# Interface mutations in a minibinder against cytolytic toxin-beta

The target was the B30.2/SPRY domain of cytolytic toxin-beta from the scorpionfish Scorpaena plumieri.

Target sequence: SNPRIPPVETIQDQESYSGMTVSSPWKETAHPALHLSEGNKKAMSGKPQPSDNNPKRFDHYQQVLCNKGLSKRHYWEVEWCGYVRAGITYKGIQRKTFASECSLGHTDMSWVFDYYPKSGYHHIYNNKKVRVKVASPGFDRLGVYLDWPAGTLSFYMVTSTWVTHLHTFSIRFNEAVYPAFLIGHGQKNANGQIKLKGE

Starting minibinder, 85 residues: MEALDNFEESYIKFDMFLTRVLESGKGDKKIVKEAYKIMKKAYEEAKKELEKEKNGKDGKEYLKIFKDVEKDMKEREKEYKKYFN

The predicted pose of the binder on its target:
Amino acid sequence: SNPRIPPVETIQDQESYSGMTVSSPWKETAHPALHLSEGNKKAMSGKPQPSDNNPKRFDHYQQVLCNKGLSKRHYWEVEWCGYVRAGITYKGIQRKTFASECSLGHTDMSWVFDYYPKSGYHHIYNNKKVRVKVASPGFDRLGVYLDWPAGTLSFYMVTSTWVTHLHTFSIRFNEAVYPAFLIGHGQKNANGQIKLKGE
Amino acid sequence: MEALDNFEESYIKFDMFLTRVLESGKGDKKIVKEAYKIMKKAYEEAKKELEKEKNGKDGKEYLKIFKDVEKDMKEREKEYKKYFN
Repeated sequence: SNPRIPPVETIQDQESYSGMTVSSPWKETAHPALHLSEGNKKAMSGKPQPSDNNPKRFDHYQQVLCNKGLSKRHYWEVEWCGYVRAGITYKGIQRKTFASECSLGHTDMSWVFDYYPKSGYHHIYNNKKVRVKVASPGFDRLGVYLDWPAGTLSFYMVTSTWVTHLHTFSIRFNEAVYPAFLIGHGQKNANGQIKLKGE
Repeated sequence: MEALDNFEESYIKFDMFLTRVLESGKGDKKIVKEAYKIMKKAYEEAKKELEKEKNGKDGKEYLKIFKDVEKDMKEREKEYKKYFN
């Protein structure tokens, strides 16, 4: 196999159904402009809907957490388009202001990979944004592998024929982490959408 | 270049908040004004730092990114001023 591509077999282990599956976006955390569909597996930016005064809900950044905390080995794939930021966060990320403490990638509680049409692909942790050069034209499927016991979070470009490593964070985890997304909204080419793949 | 990354991120936030207000007429106008101020400060810092680094090894790449973001900022700034003035 190509040395630049990790073995797919280690990602495909039959640690099935309970340890390797990401559940779904957690409706109570979703910003009011995020519209969930397809059994809460799909999220897209739209017109804000009336929302409750839920303390878990993001009020300003168009973000959502998934509903299951992870502390084992987990792999999930995200179909994405437009401006999207994807990764993990501790549950305690702030929800209610426009401050950086609420923004994925801009706290020491969150680790993400994103795409922005003007400047491309980046990995982001604690306000440090680092551009990642990606050789393939516009891929639309991101693979995410969490190895909580080993302290790593890895991102992959996934195509029909190849899986290409993009970046790995080394992290000293001290609590369960939640898959999380920012789904962008802005001028032309900024509106984002995601769909979680798998069970 | 950290100053350029800061400028770009602040522009992204400004564009997002402004777009929400322009589309709905609702949204937090005070947040948009704050995001604008933060972006303009980051813009001036990036411009200053870029002048020092434009002839370095990565200077042409930095300049291209800066000019692309600057163009978008100036277009959106016109809409911001029209709406908030």

The site comprised strands and loops bearing aromatic residues (Tyr61, Tyr83, Phe98, Tyr116) and basic ones (Arg85, Lys118, Lys129, Arg131). Binder helix 1 lay across it, with helix 2 near target Phe98 and helix 3 near target Lys118 and Arg131.

All structures were computed, and every binding outcome came from a prediction of the interface, not a measurement. Each step introduced mutations into the template, meaning the best binder up to that point.

## Helix 1 and its partners

Step 1, Asp5Asn/Glu9Asp/Lys13Ala, outperformed the starting design in silico and became the template. Whereas Asp5 had only grazed target Lys129, Asn5 rested against it and hydrogen-bonded to its backbone. Asp9 preserved the salt bridges to target Arg85 and Lys129, and Ala13 gave up most of the lysine's contact with target Tyr61. The new hydrogen bond may have helped, but no mutation was tested alone.

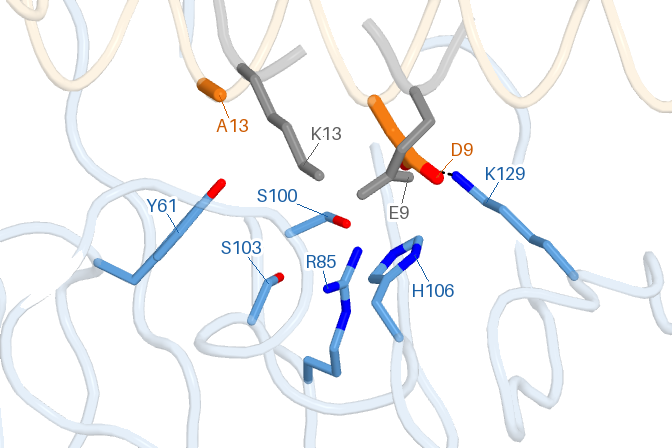
Glu9Asp and Lys13Ala, with old side chains in gray, new ones in orange, and target residues including Tyr61, Arg85, His106 and Lys129 in blue. The close-ups each come from a single predicted structure, whose polar contacts are dashed; a bond that most other predictions lack is treated as absent in the text.

In step 2, Glu8Asp/Phe17Gln/Asp68Glu made predicted binding much weaker. The shorter Asp8 still paired with target Lys129 but no longer reached Tyr116 or Ser119. Phe17 had lain against target His60, Tyr61 and Phe98, of which Gln17 retained only Phe98. Glu68 found no lasting partner, and the binder shifted on the site. Lost reach at position 8 and lost aromatic packing at 17 were both plausible causes.

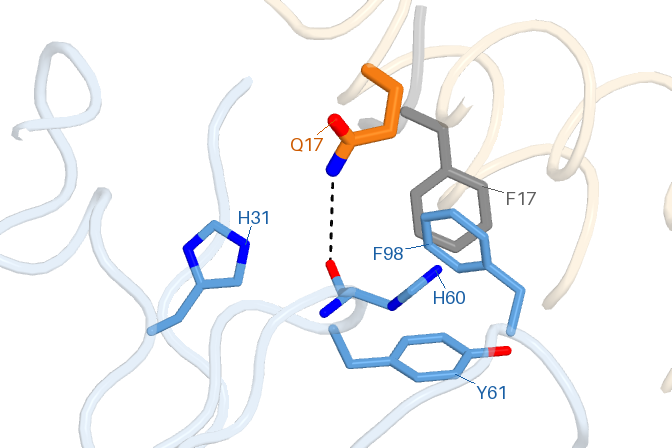
Phe17Gln beside target His31, His60, Tyr61 and Phe98.

Phe17Trp/Arg20Ser/Glu23Asn, in step 3, underperformed the template in silico by a wide margin. The bulkier Trp17 reached target His31 and Asp59 but left Tyr61. Ser20 lacked the arginine's hydrogen bonds to target His31 and the Asp59 backbone, and Asn23 lost the bond to target His185. This step could not separate their effects.

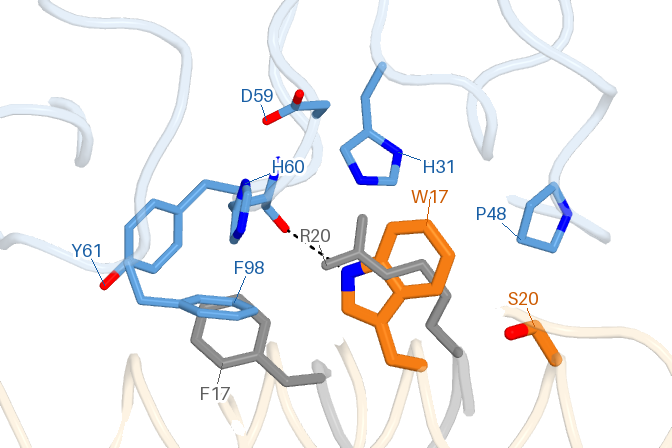
Phe17Trp and Arg20Ser with target His31, Pro48, Asp59, His60, Tyr61 and Phe98.

Step 4 introduced Met16Arg/Glu23Leu/Asp72Leu, and predicted binding was far weaker. In the template, Met16 had contacted target Tyr61 and Gln62, Glu23 had bonded to target His185, and Asp72 had paired with target Lys118. The variant could not be placed reliably, so its contacts were unknown. Adding a positive charge while removing two acids may have suited this basic site poorly.

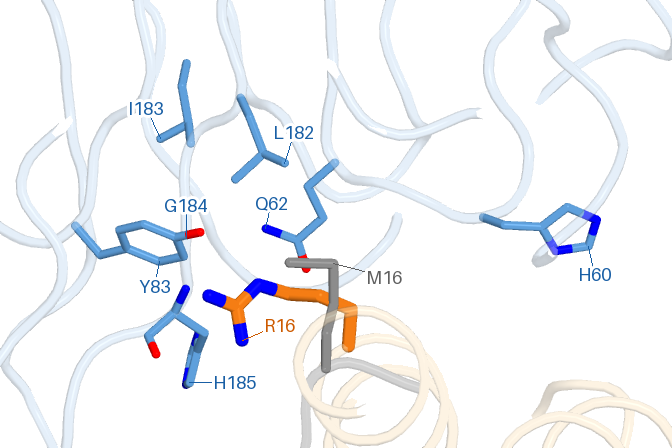
Met16Arg with target residues including His60, Gln62, Tyr83, Leu182 and His185.

In step 5, Arg20Ser alone strengthened predicted binding and was carried forward. Serine surrendered the arginine's hydrogen bonds and only brushed target His31 and Pro48. However, binder Met16 now reached target Leu182, and binder Glu23 settled against target Lys47 and Pro48. Removing the long cationic side chain may have let its neighbors fit better. The result also pointed to Phe17Trp, Glu23Asn or both as the liability in step 3.

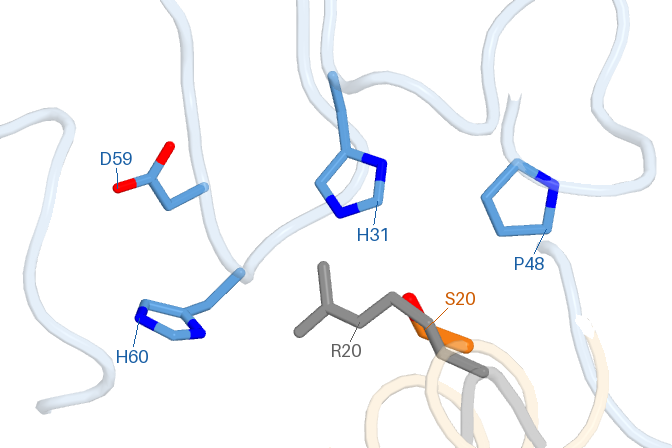
Arg20Ser near target His31, Pro48, Asp59 and His60.

## The flanking helices and the central face

Step 6, Asp68Lys/Glu75Ala, left predicted binding essentially unchanged, and the template was retained. Lys68 leaned on target Lys118, which the aspartate had scarcely met, while Ala75 lost a marginal contact with target Gln187. Neither original acid appeared to contribute much.

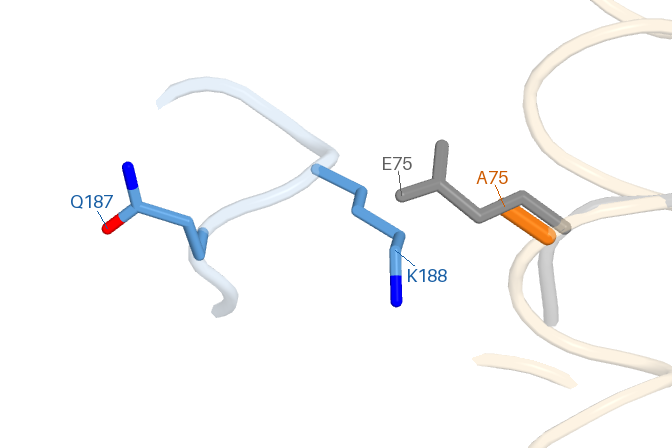
Glu75Ala with target Gln187 and Lys188.

Asp9Glu/Ile65Val, in step 7, performed on a par with the template in silico and was not adopted. Either acid at position 9 engaged target Arg85, His106 and Lys129, although glutamate also approached the like-charged target Asp114. Val65 kept the isoleucine's contact with target Ser119. Both positions seemed to tolerate a small change in size.

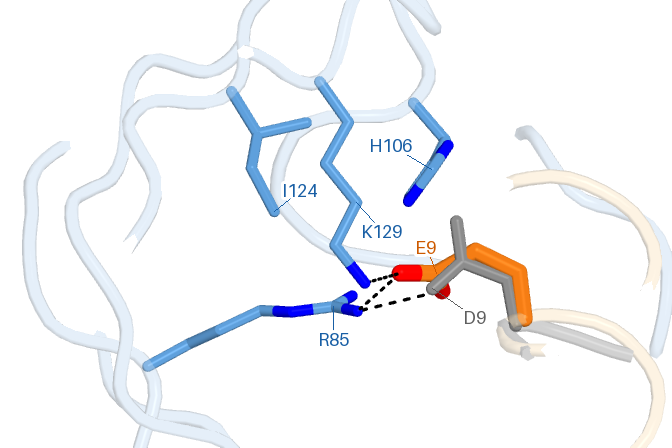
Asp9Glu among target Arg85, His106, Ile124 and Lys129.

With Ile31Gln/Glu61Leu in step 8, predicted binding was weaker. Gln31 maintained the packing against target His60 and Phe98 and added a hydrogen bond to His60. Leu61 still touched target Arg131 but could not form the glutamate's salt bridges to Arg131 and Lys133. The cost may have come from that lost charge pairing or from placing a polar group against aromatic rings.

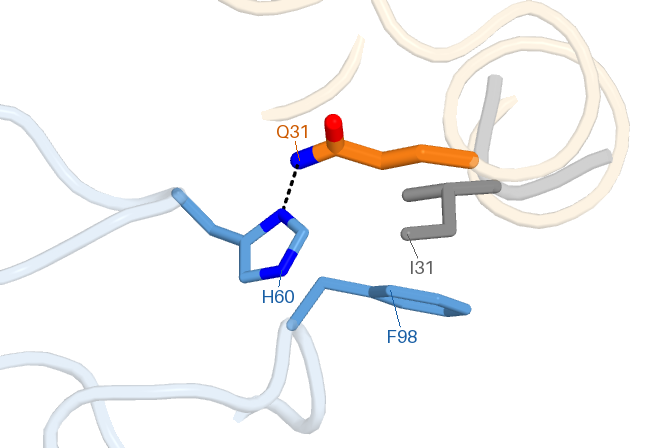
Ile31Gln beside target His60 and Phe98.

Step 9, Met16Val/Glu44Lys, greatly underperformed in silico. Methionine had spanned target Tyr61, Gln62 and Leu182, whereas the short, branched valine reached only Gln62. The binder moved, and its Asp9 lost the salt bridge to target Lys129. Position 44 had no stable target contact in either form, making Met16Val the likelier cause, though it was not isolated.

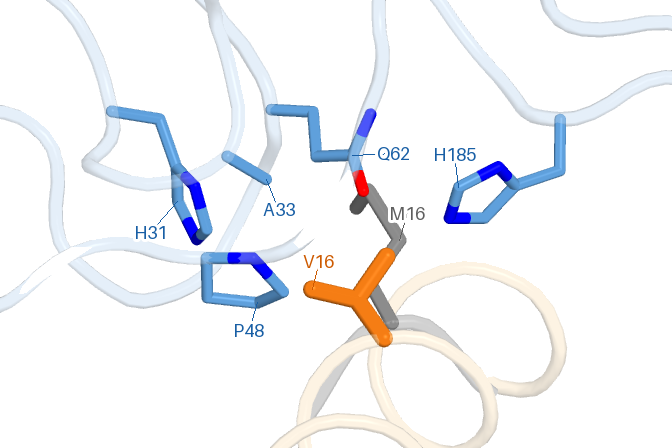
Met16Val, with the old binder superimposed on the new pose, near target His31, Ala33, Pro48, Gln62 and His185.

In step 10, Phe17Leu/Glu61His weakened predicted binding. Leu17 held on to target His60 and Phe98 but not Tyr61. His61 on the binder remained against target Arg131 without the former salt bridges. Either loss could have accounted for the decline.

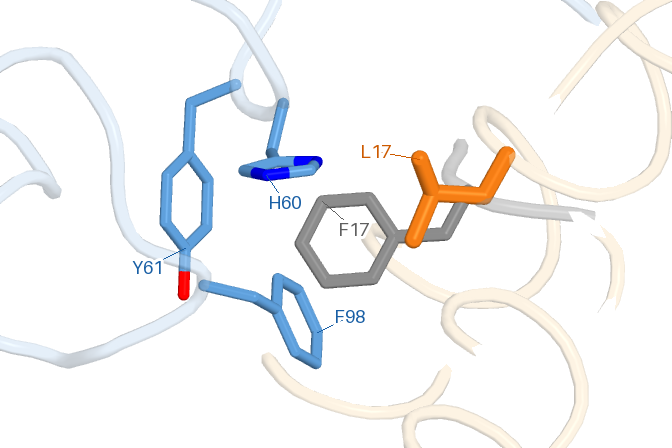
Phe17Leu with target His60, Tyr61 and Phe98.

## The ends of helix 1 and the adjoining loop

Step 11 combined Asp9Ser/Glu23Tyr/Glu34Met and gave much weaker predicted binding. Ser9 forfeited the salt bridges to target Arg85 and Lys129 and the hydrogen bond to His106. Tyr23 stayed against target Lys47 and Pro48 but lost His185, while Met34 preserved contact with target Phe98. The polar interactions removed at positions 9 and 23 offered the most likely explanation.

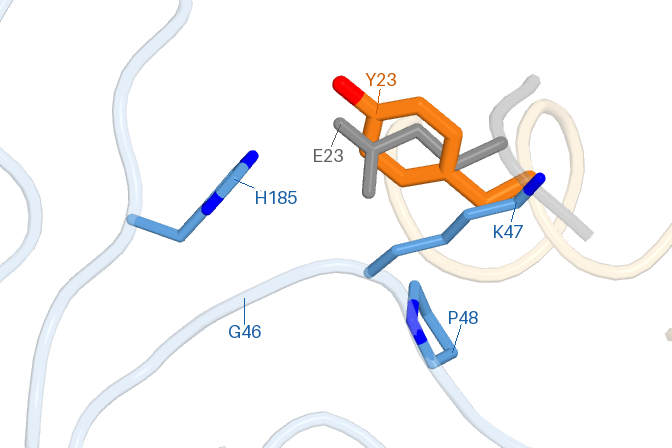
Glu23Tyr near target Gly46, Lys47, Pro48 and His185.

Ser20Phe/Lys26Arg, in step 12, outperformed the template in silico and replaced it. Where serine had made little contact, the Phe20 ring lay against target His31, Pro32 and Pro48, a surface suited to aromatic packing. In the binder loop, Arg26 hydrogen-bonded to the backbone of target Gln49, whereas the lysine had lacked a steady partner. Either addition, or both, may have produced the gain.

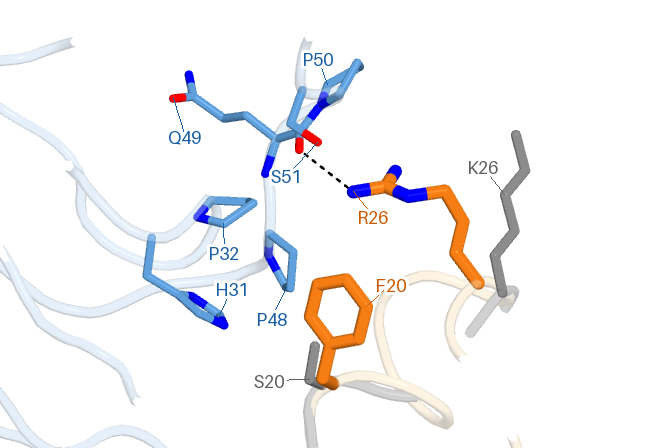
Ser20Phe and Lys26Arg with target His31, Pro32 and Pro48 through Ser51.

## Acidic positions facing the target's lysines

In step 13, Asp72Glu made no appreciable difference to predicted binding and was not kept. The salt bridge to target Lys118 persisted, and the longer side chain's extra packing on that lysine brought no evident benefit.

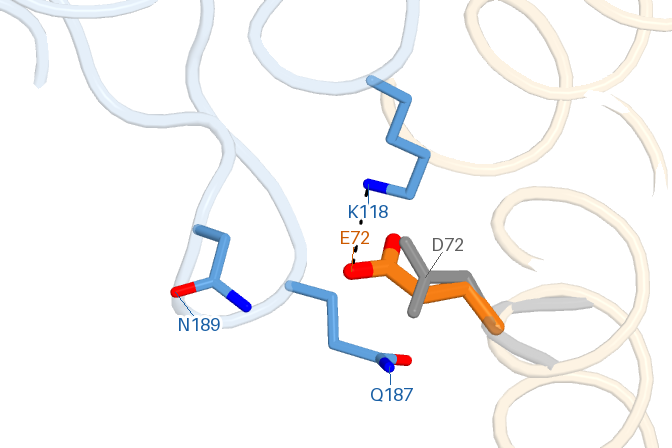
Asp72Glu near target Lys118, Gln187 and Asn189.

Step 14, Asp9Glu/Phe20Gln/Arg26Leu, roughly matched the template in silico and did not displace it. Glu9 regained a salt bridge to target Arg85, absent from this template, but again sat near target Asp114. Gln20 traded contact with target Pro32 for hydrogen bonds to His31, Gln62 and the His60 backbone. Leu26 exchanged the arginine's hydrogen bond for packing along target Pro48, Gln49 and Pro50. These gains and losses may have offset one another.

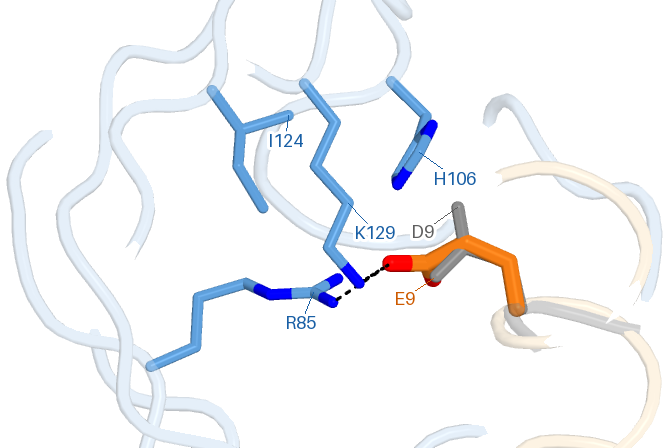
Asp9Glu with target Arg85, His106, Ile124 and Lys129.

The single mutation Glu8Trp, in step 15, sharply weakened predicted binding. Tryptophan covered target Tyr116, Ser119, His122 and Lys129, but the hydrogen bond to Ser119 and the salt bridge to Lys129 were gone. Farther along the helix, binder Asp15 and Thr19 lost their packing against target Gly186. Bulk apparently could not replace the glutamate's polar interactions.

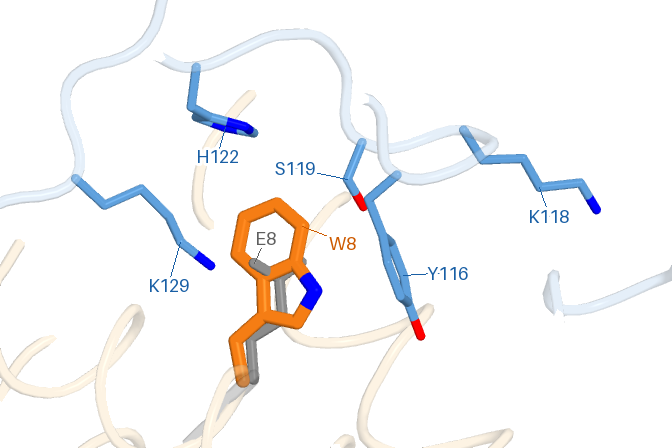
Glu8Trp among target Tyr116, Lys118, Ser119, His122 and Lys129.

After Glu61Gln/Val69Glu in step 16, predicted binding was about the same, and the template stood. Gln61 replaced the salt bridges with a hydrogen bond to target Arg131. Glu69 rested against target Lys118 as valine had, without forming a salt bridge. A polar contact at binder position 61 might therefore have sufficed without a charge.

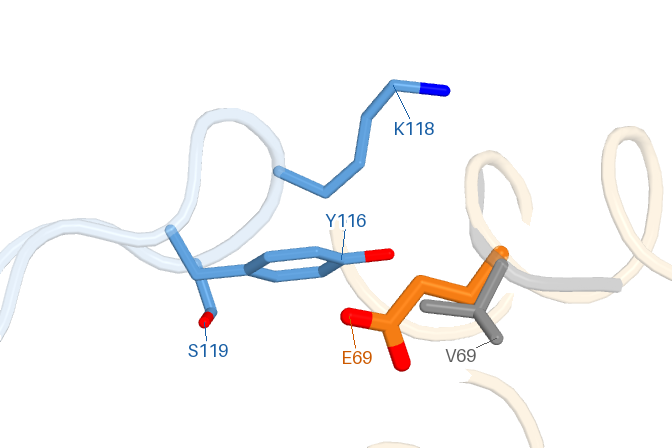
Val69Glu beside target Tyr116, Lys118 and Ser119.

## The whole interface

The best design was that of step 12, which far outperformed the starting binder in silico. It accumulated steps 1, 5 and 12, for a net change of Asp5Asn/Glu9Asp/Lys13Ala/Arg20Phe/Lys26Arg.

Final sequence: MEALNNFEDSYIAFDMFLTFVLESGRGDKKIVKEAYKIMKKAYEEAKKELEKEKNGKDGKEYLKIFKDVEKDMKEREKEYKKYFN

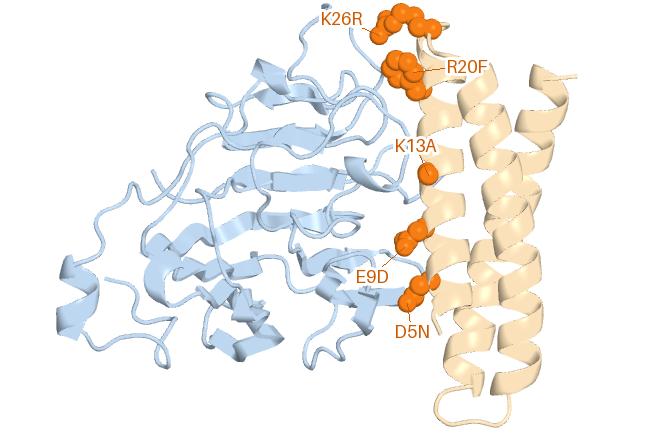
The final complex, with the target in pale blue, the binder in pale orange, and side chains that differ from the start as orange spheres.

The predictions favored an interface carried by binder helix 1, with acids near its start: glutamate at position 8, long enough to reach target Ser119 as well as Lys129, and either aspartate or glutamate at 9. In its middle they favored methionine at 16 and phenylalanine at 17, both against target Tyr61, and near its end glutamate at 23, facing target His185. Every variant altering 16, 17 or 23 fared worse, though always with other mutations present.

Binder positions 20 and 26 accepted either phenylalanine with arginine or glutamine with leucine around the target's Pro48 loop. Helix 3 was more permissive, accepting either acid at 72 and glutamate or glutamine at 61. The clearest choices to avoid, each tested alone, were tryptophan at 8 and arginine at 20. Combined mutations also argued against shortening side chain 8 or 16, removing the acid at 9 or 23, replacing Phe17, and placing leucine or histidine at 61.